# Nanobody substitutions against a Flavobacterium NTF2 family protein

The target is a nuclear transport factor 2 (NTF2) family protein from Flavobacterium.

Target sequence: MKIIIKFRFPMSNTIPRTHQDVILQAEIELLKALTNNDKELLEKVIHEDIVYTNENGETFIGRNKLQINDMKVMNITFLEILEREINIFNNVAIVNTLEKRDGTFLGIAFKANYRVTRTWKFYGKRWLLIAASTVLI

Starting nanobody, numbered sequentially along the chain: QVKLEESGGGLVQAGRSLRLSCAASEHAFSASYMGWFRQAPGKERESVAVIRRIRGITSYADSVKGRFTISRDNAKKTLYLQMNSLKPEDTAVYYCAALSGYSEENFSWGQGTQVTVSS

Backbone model:
């Protein structure tokens, strides 16, 4: 499991993070917000004009069009990263993961693996998620 | 217009089988998911089975796994629920639904068909 970031912790506790460490922290925050249904945190990490394509090939444009917090329809209760690749292009990062997701769909329990591509962009203070797509494996 | 019409319900002895059908308009049948739901008297509506249009992946409530089979016939635009080994606790009104996205506002429902299972 690779969602835990380790920091070196000496007395001069300002050890610089790599660009990959910053993106990994953003990924951890996003995945925690998804599994906790934390709407406030999601609004802080997802760009308002995000483009999202789900596992059914349906595309949603805009944060207010995302249906990731409708617990009656979809409720992700566990998420494990099996593979992660991070590619950084200046102020843009593209993350590809293989993810195991457990939860309920319309009250029916399911477990599934997804190949996910997420695109992050730096906006001066924070990296924001601007695009994501998922493929059921 | 989105239209869903269930048929095939009725009174049946425990241990026997029924097959429900849901005739769907082209628009309803093109939904990302279709499913069967049921509501027993005095209870909330619950999911029974769901099938995805793409790749035909099915999912079932634990209470019906191994007994019920959901399927679709693309040529007839019809959704089916084969219900085997019926139990009195399967007694309910069964609804067909067409489900787009993950929001209930995008769901379309049929009128329901009664299934009554006697011992």

All structures and binding outcomes here are computed predictions, not measurements.

## 1. V50G, E104N and F107Y

The V50G/E104N/F107Y mutant is predicted to lose affinity relative to the starting design. Originally, V50 in CDR2 rests against target F105. In CDR3, F107 packs against target V73 and L106, while E104 only grazes target D70, K72 and V73. The mutant has no reliable pose, so lost hydrophobic packing is a plausible but unconfirmed cause.

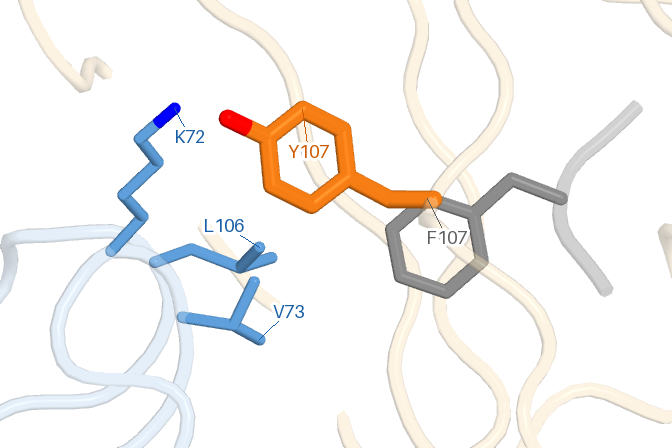
F107Y with target K72, V73 and L106, showing the old side chain in gray, the new one in orange and target residues in blue. Only one of the repeated predictions is pictured each time, with dashes for its possible hydrogen bonds; a bond that most other predictions lack is treated as absent in the text.

## 2. Y33E, R55E and E104I

Y33E, R55E and E104I together are predicted to reduce affinity sharply. Y33 in CDR1 originally hydrogen-bonds to target N56 and packs against N56 and F105, while R55 in CDR2 bonds to the backbone of target L136. The mutant cannot be placed with confidence. Two new carboxylates may suit a surface bearing E55 and E58 poorly, though no substitution is tested alone.

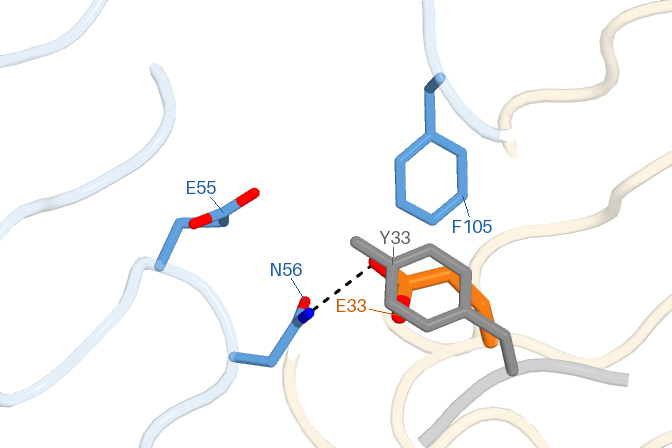
Y33E with target E55, N56 and F105.

## 3. S32A

The predicted effect of S32A on binding is neutral. This CDR1 position keeps its contact with target N56 but gives up a hydrogen bond to target E58. Binder Y33 also loses its bond to N56, while new bonds from binder R52 and R53 to target Y114 and the N56 backbone may compensate.

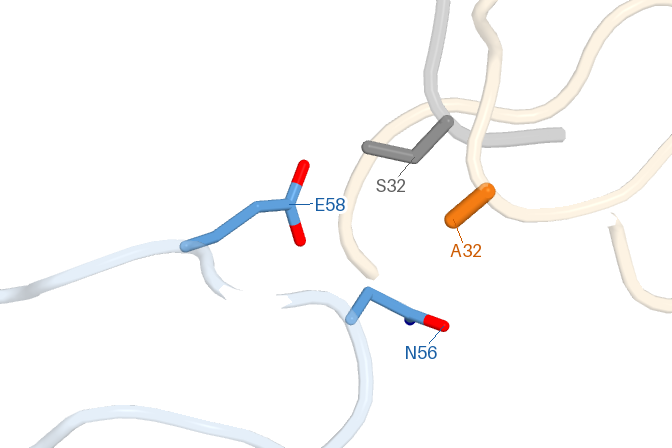
S32A with target N56 and E58.

## 4. S103Q

The S103Q mutant keeps its predicted affinity. In CDR3, a backbone hydrogen bond to the target's helical residue Q67 gives way to packing against the same residue, apparently an even exchange.

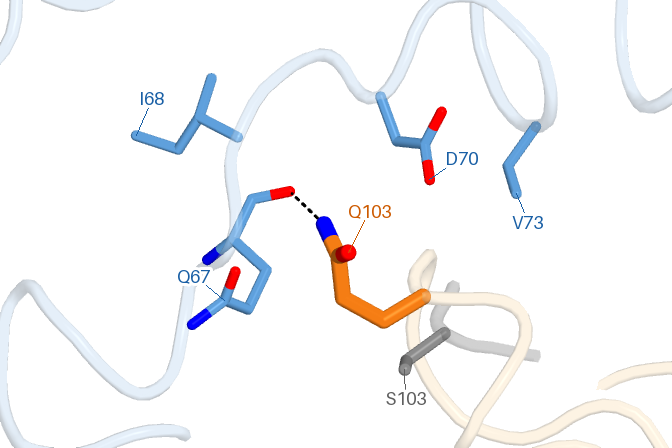
S103Q with target Q67, I68, D70 and V73.

## 5. S32T

S32T is predicted to preserve affinity. Threonine retains the bond to target E58, adds one to N56 and packs against E55 and N56, while binder Y33 loses its bond to N56. Alanine, serine and threonine thus all appear acceptable at position 32.

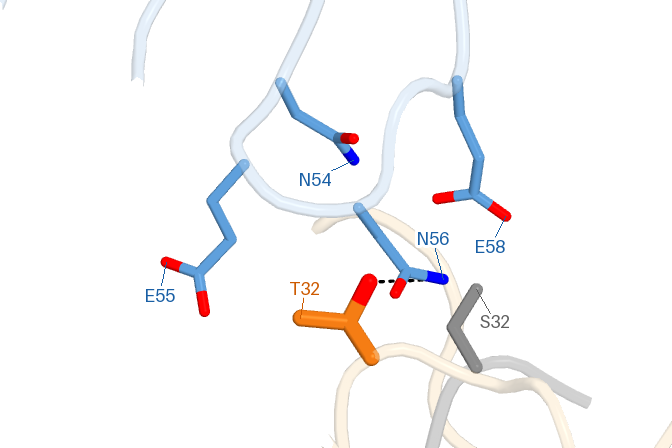
S32T with target N54, E55, N56 and E58.

## 6. R55I

The modelled effect of R55I on binding is detrimental. Isoleucine packs against target L136 but cannot replace arginine's hydrogen bond to that residue's backbone. Losing the bond, or a positive charge near acidic target residues, may outweigh the new contacts of binder S59 and N106 with target I108 and Q67.

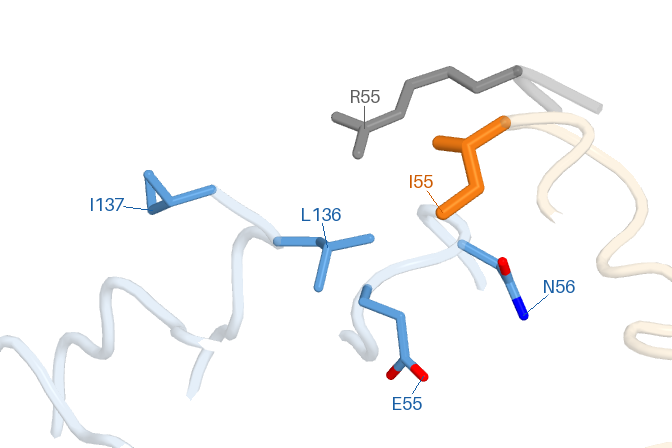
R55I with target E55, N56, L136 and I137.

## 7. Y33F, I57F and S103L

The Y33F/I57F/S103L mutant is expected to lose affinity. F33 still meets target F105 but no longer contacts N56, and L103 trades a backbone bond to target Q67 for packing. Position 57 in CDR2 stays peripheral, brushing target I137 instead of L136. The cost cannot be assigned to one substitution, and the starting design remains the best so far.

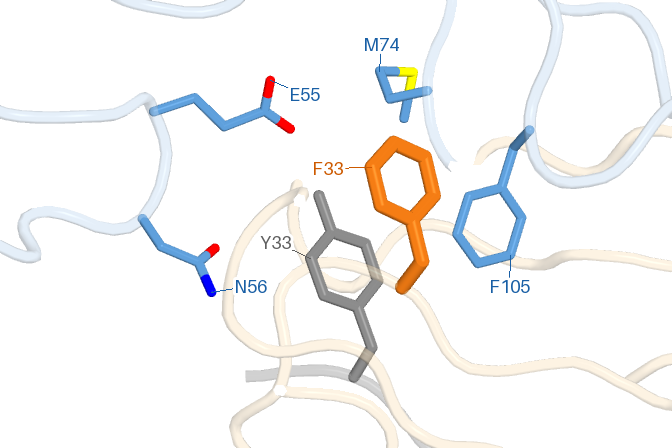
Y33F with target E55, N56, M74 and F105.

## 8. R52Q, E104Y and F107M

R52Q, E104Y and F107M together are predicted to enhance affinity, and all three are carried forward. Q52 in CDR2 hydrogen-bonds to target N56, which arginine only skimmed. Y104 turns another marginal position into a close contact, packing against target K72 and V73 and bonding through its backbone to D70. M107 keeps target L106 but releases V73. Removing a carboxylate near target D70 may also help, although the individual contributions are unresolved.

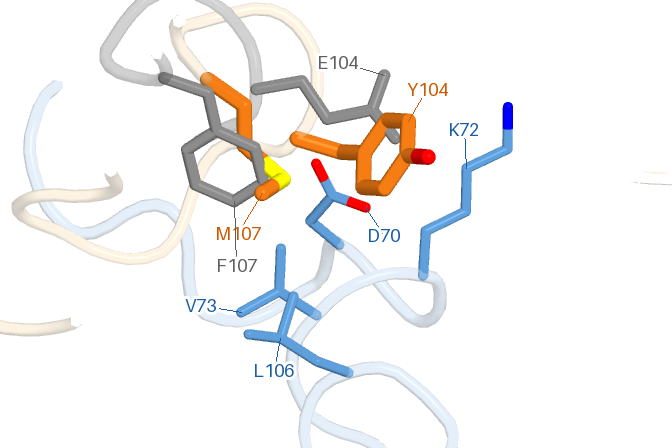
E104Y and F107M with target D70, K72, V73 and L106.

## 9. Q52V, L99I and Y102S

The combined effect of Q52V, L99I and Y102S on predicted binding is strongly detrimental, and no dependable pose emerges. Valine cannot make Q52's side-chain bond to target N56, and isoleucine reshapes a CDR3 contact with target L106. Serine removes the ring of Y102, which packs against target N54, V73 and F105 and bonds to E55. That loss is a likely contributor, but it is not isolated.

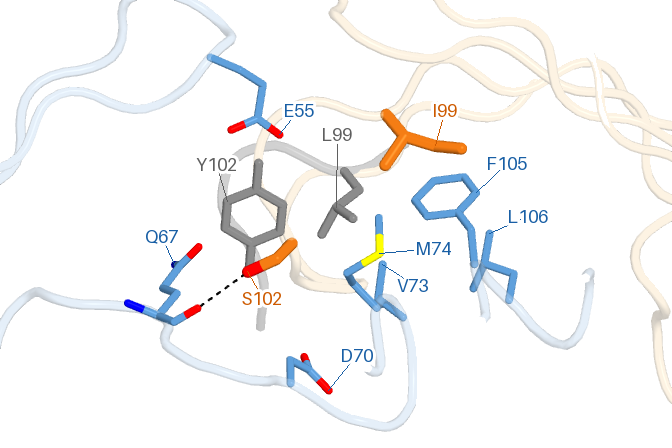
Y102S and L99I with target E55, Q67, D70, V73, M74, F105 and L106.

## 10. Y33V

The Y33V mutant gains predicted affinity and becomes the best design so far. Valine keeps the packing against target F105 while surrendering tyrosine's hydrogen bonds to E55 and N56. Elsewhere, binder Q52 packs against target N56, the G101 backbone bonds to target Q67, and Y102 reaches target F60. The smaller side chain may let the loops settle more closely. Binder R55 loses its bond to target L136, so that bond is not essential in this setting.

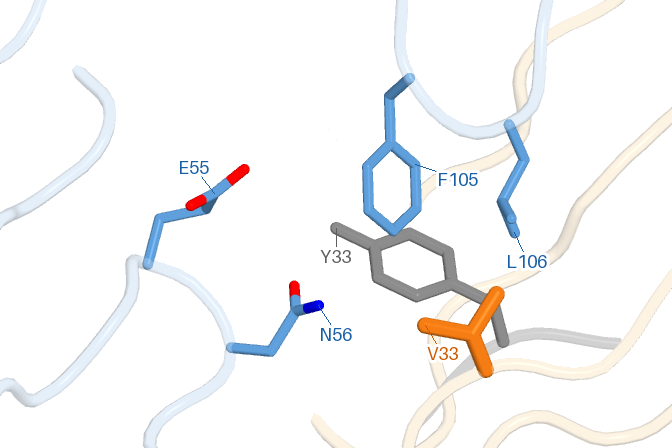
Y33V with target E55, N56, F105 and L106.

## 11. I54M

I54M, compared with the best design so far, is predicted to preserve affinity and is not retained. Methionine in CDR2 packs against target N56, which isoleucine now scarcely reaches. A nonpolar contact with this polar loop residue seems to add little.

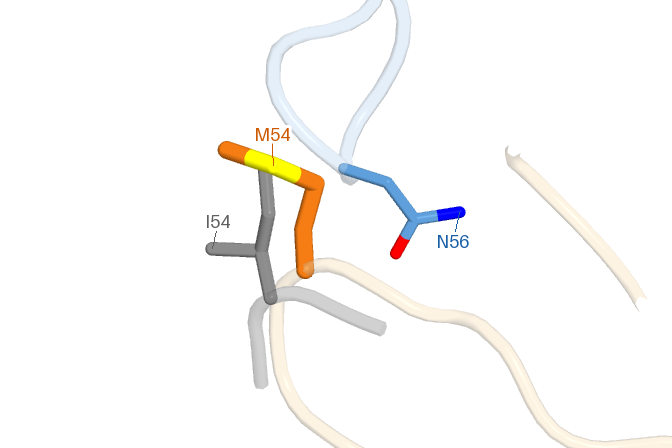
I54M with target N56.

## 12. L99F

The computed effect of L99F on binding is favorable, and the substitution is kept. Leucine packs against target L106 alone, whereas phenylalanine spans V73 and L106. Binder Y104 also gains packing on this pair, and framework S47 meets target G107. Fuller coverage of the hydrophobic patch probably outweighs the loss of a bond between binder S103 and target D70.

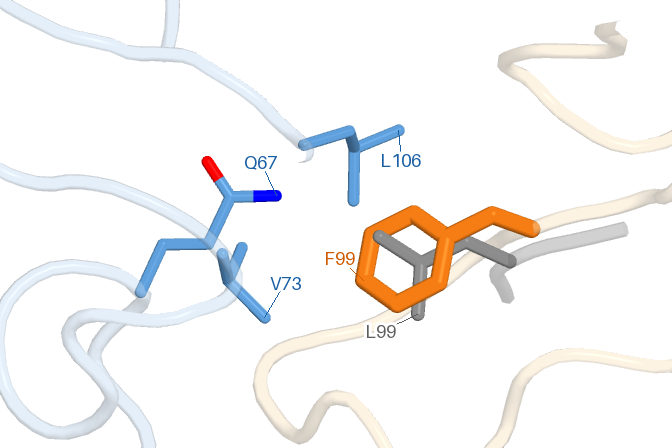
L99F with target Q67, V73 and L106.

## 13. V33W

The V33W mutant is predicted to lose much of its affinity. Valine sits against target F105 and L106, but tryptophan leaves both and only brushes E55 and M74. The binder shifts, and its S32 loses hold of target E58. Together with Y33V, this suggests that the site suits a compact side chain better than a large ring.

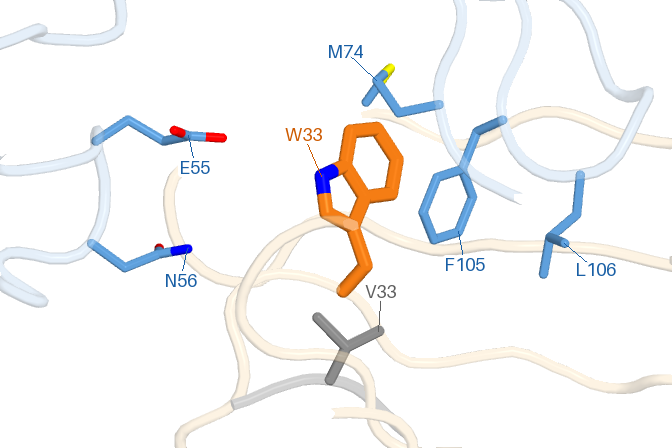
V33W with target E55, N56, M74, F105 and L106.

## 14. V50T, S103V and Y104S

V50T, S103V and Y104S together are predicted to reduce affinity greatly, leaving no credible pose. Threonine adds a hydroxyl where V50 packs against target I108, and serine removes the ring that covers target K72, V73 and L106. S103 was only lightly engaged with target D70 and V73. Lost nonpolar contact may explain the result, though valine could also distort CDR3.

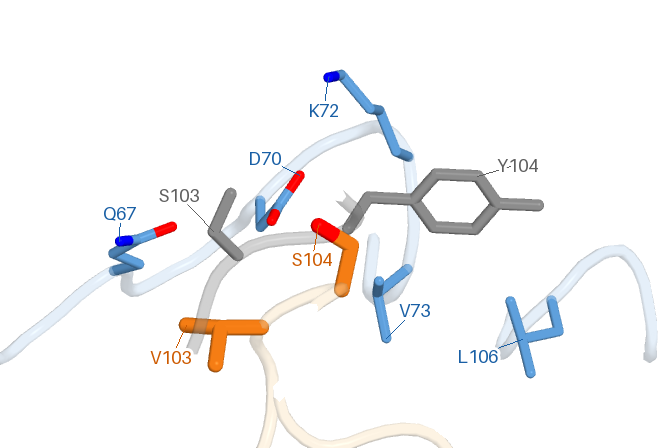
Y104S and S103V with target Q67, D70, K72, V73 and L106.

## 15. I57Y

The predicted effect of I57Y on binding is neutral. Tyrosine packs against target L136, which isoleucine hardly reaches, but this peripheral contact brings no evident benefit.

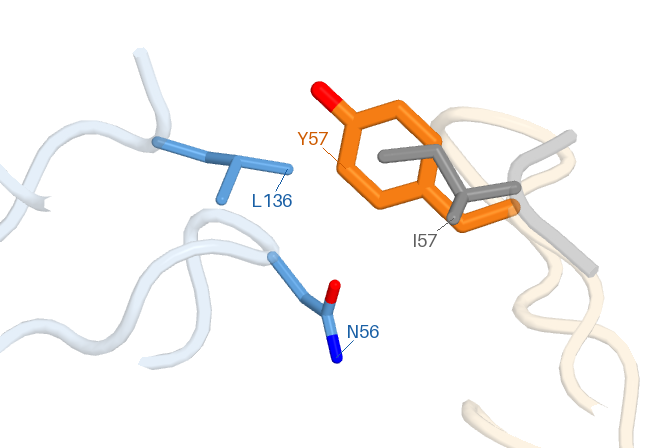
I57Y with target N56 and L136.

## 16. S59H

The S59H mutant is expected to keep its affinity. Serine in CDR2 lies at the fringe of target I108, and histidine only grazes I108 and F110. A new bond from binder Q52 to target E55 makes no clear difference.

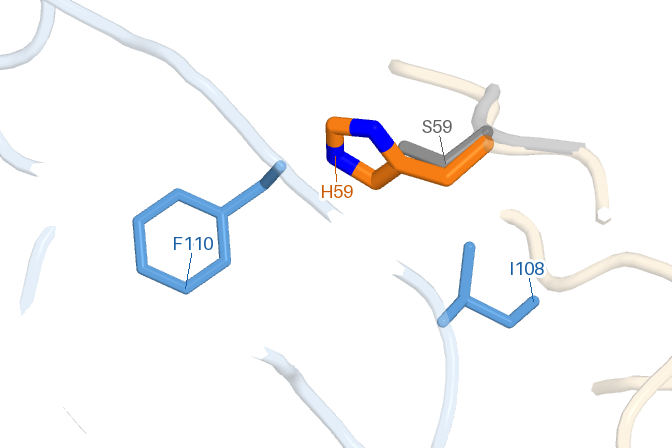
S59H with target I108 and F110.

## 17. Y104M

Y104M is predicted to preserve affinity and is not retained. Methionine keeps the backbone bond to target D70 and the packing against K72 and V73. It loses target L106, while the binder's G101 backbone gains a bond to target E58. Position 104 therefore does not appear to require an aromatic ring.

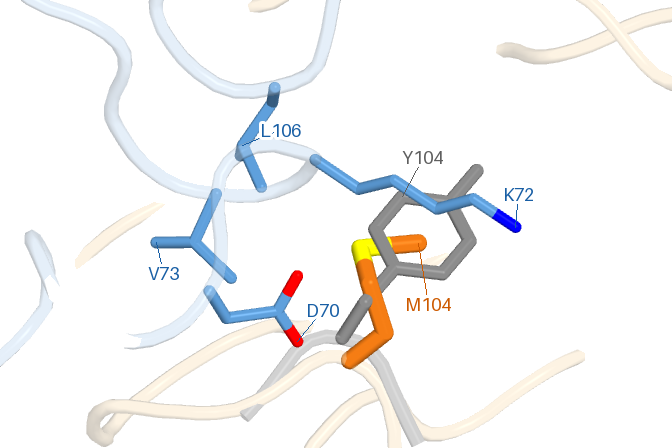
Y104M with target D70, K72, V73 and L106.

## The final design and the target's preferences

The best design overall is mutant 12, carrying Y33V, R52Q, L99F, E104Y and F107M. It is predicted to bind far better than the starting design, and its modelled interface is of high confidence.

Final sequence: QVKLEESGGGLVQAGRSLRLSCAASEHAFSASVMGWFRQAPGKERESVAVIQRIRGITSYADSVKGRFTISRDNAKKTLYLQMNSLKPEDTAVYYCAAFSGYSYENMSWGQGTQVTVSS

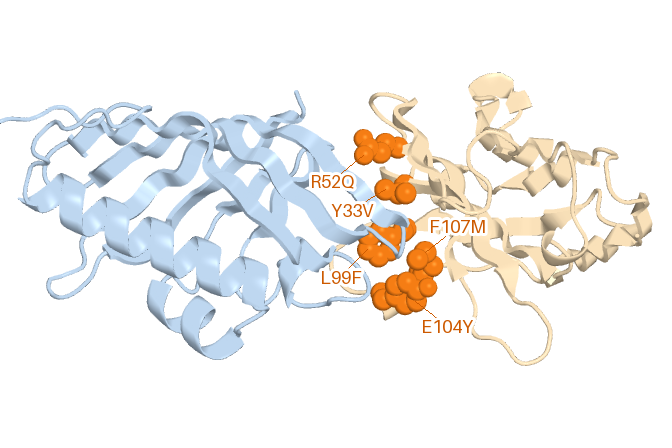
The final complex, with the target in pale blue, the binder in pale orange and side chains that differ from the start as orange spheres.

The predictions favor close coverage of the target's hydrophobic V73, F105, L106 and I108. This calls for a compact nonpolar residue at binder position 33, phenylalanine over leucine at 99, and a sizeable uncharged residue such as tyrosine or methionine at 104. Binder V50 against target I108, and Y102 against target F60 and K65 to Q67, also seem worth keeping, although both were changed only in combination.

Hydrogen bonds surround this patch. Binder Q52 pairs with target N56, S32 with E58, and S47 with the L106 backbone, while the backbones of binder G101 and Y104 meet target Q67 and D70. Position 32 tolerates other small residues, and the single substitutions tried at binder positions 54, 57, 59 and 103 offer no clear gain.

The predictions disfavor tryptophan at binder position 33 and, in the starting design, isoleucine at 55. On weaker evidence from combined substitutions, they also argue against adding acidic residues at 33 and 55, stripping nonpolar contact from 50, or shrinking 102 or 104 to serine.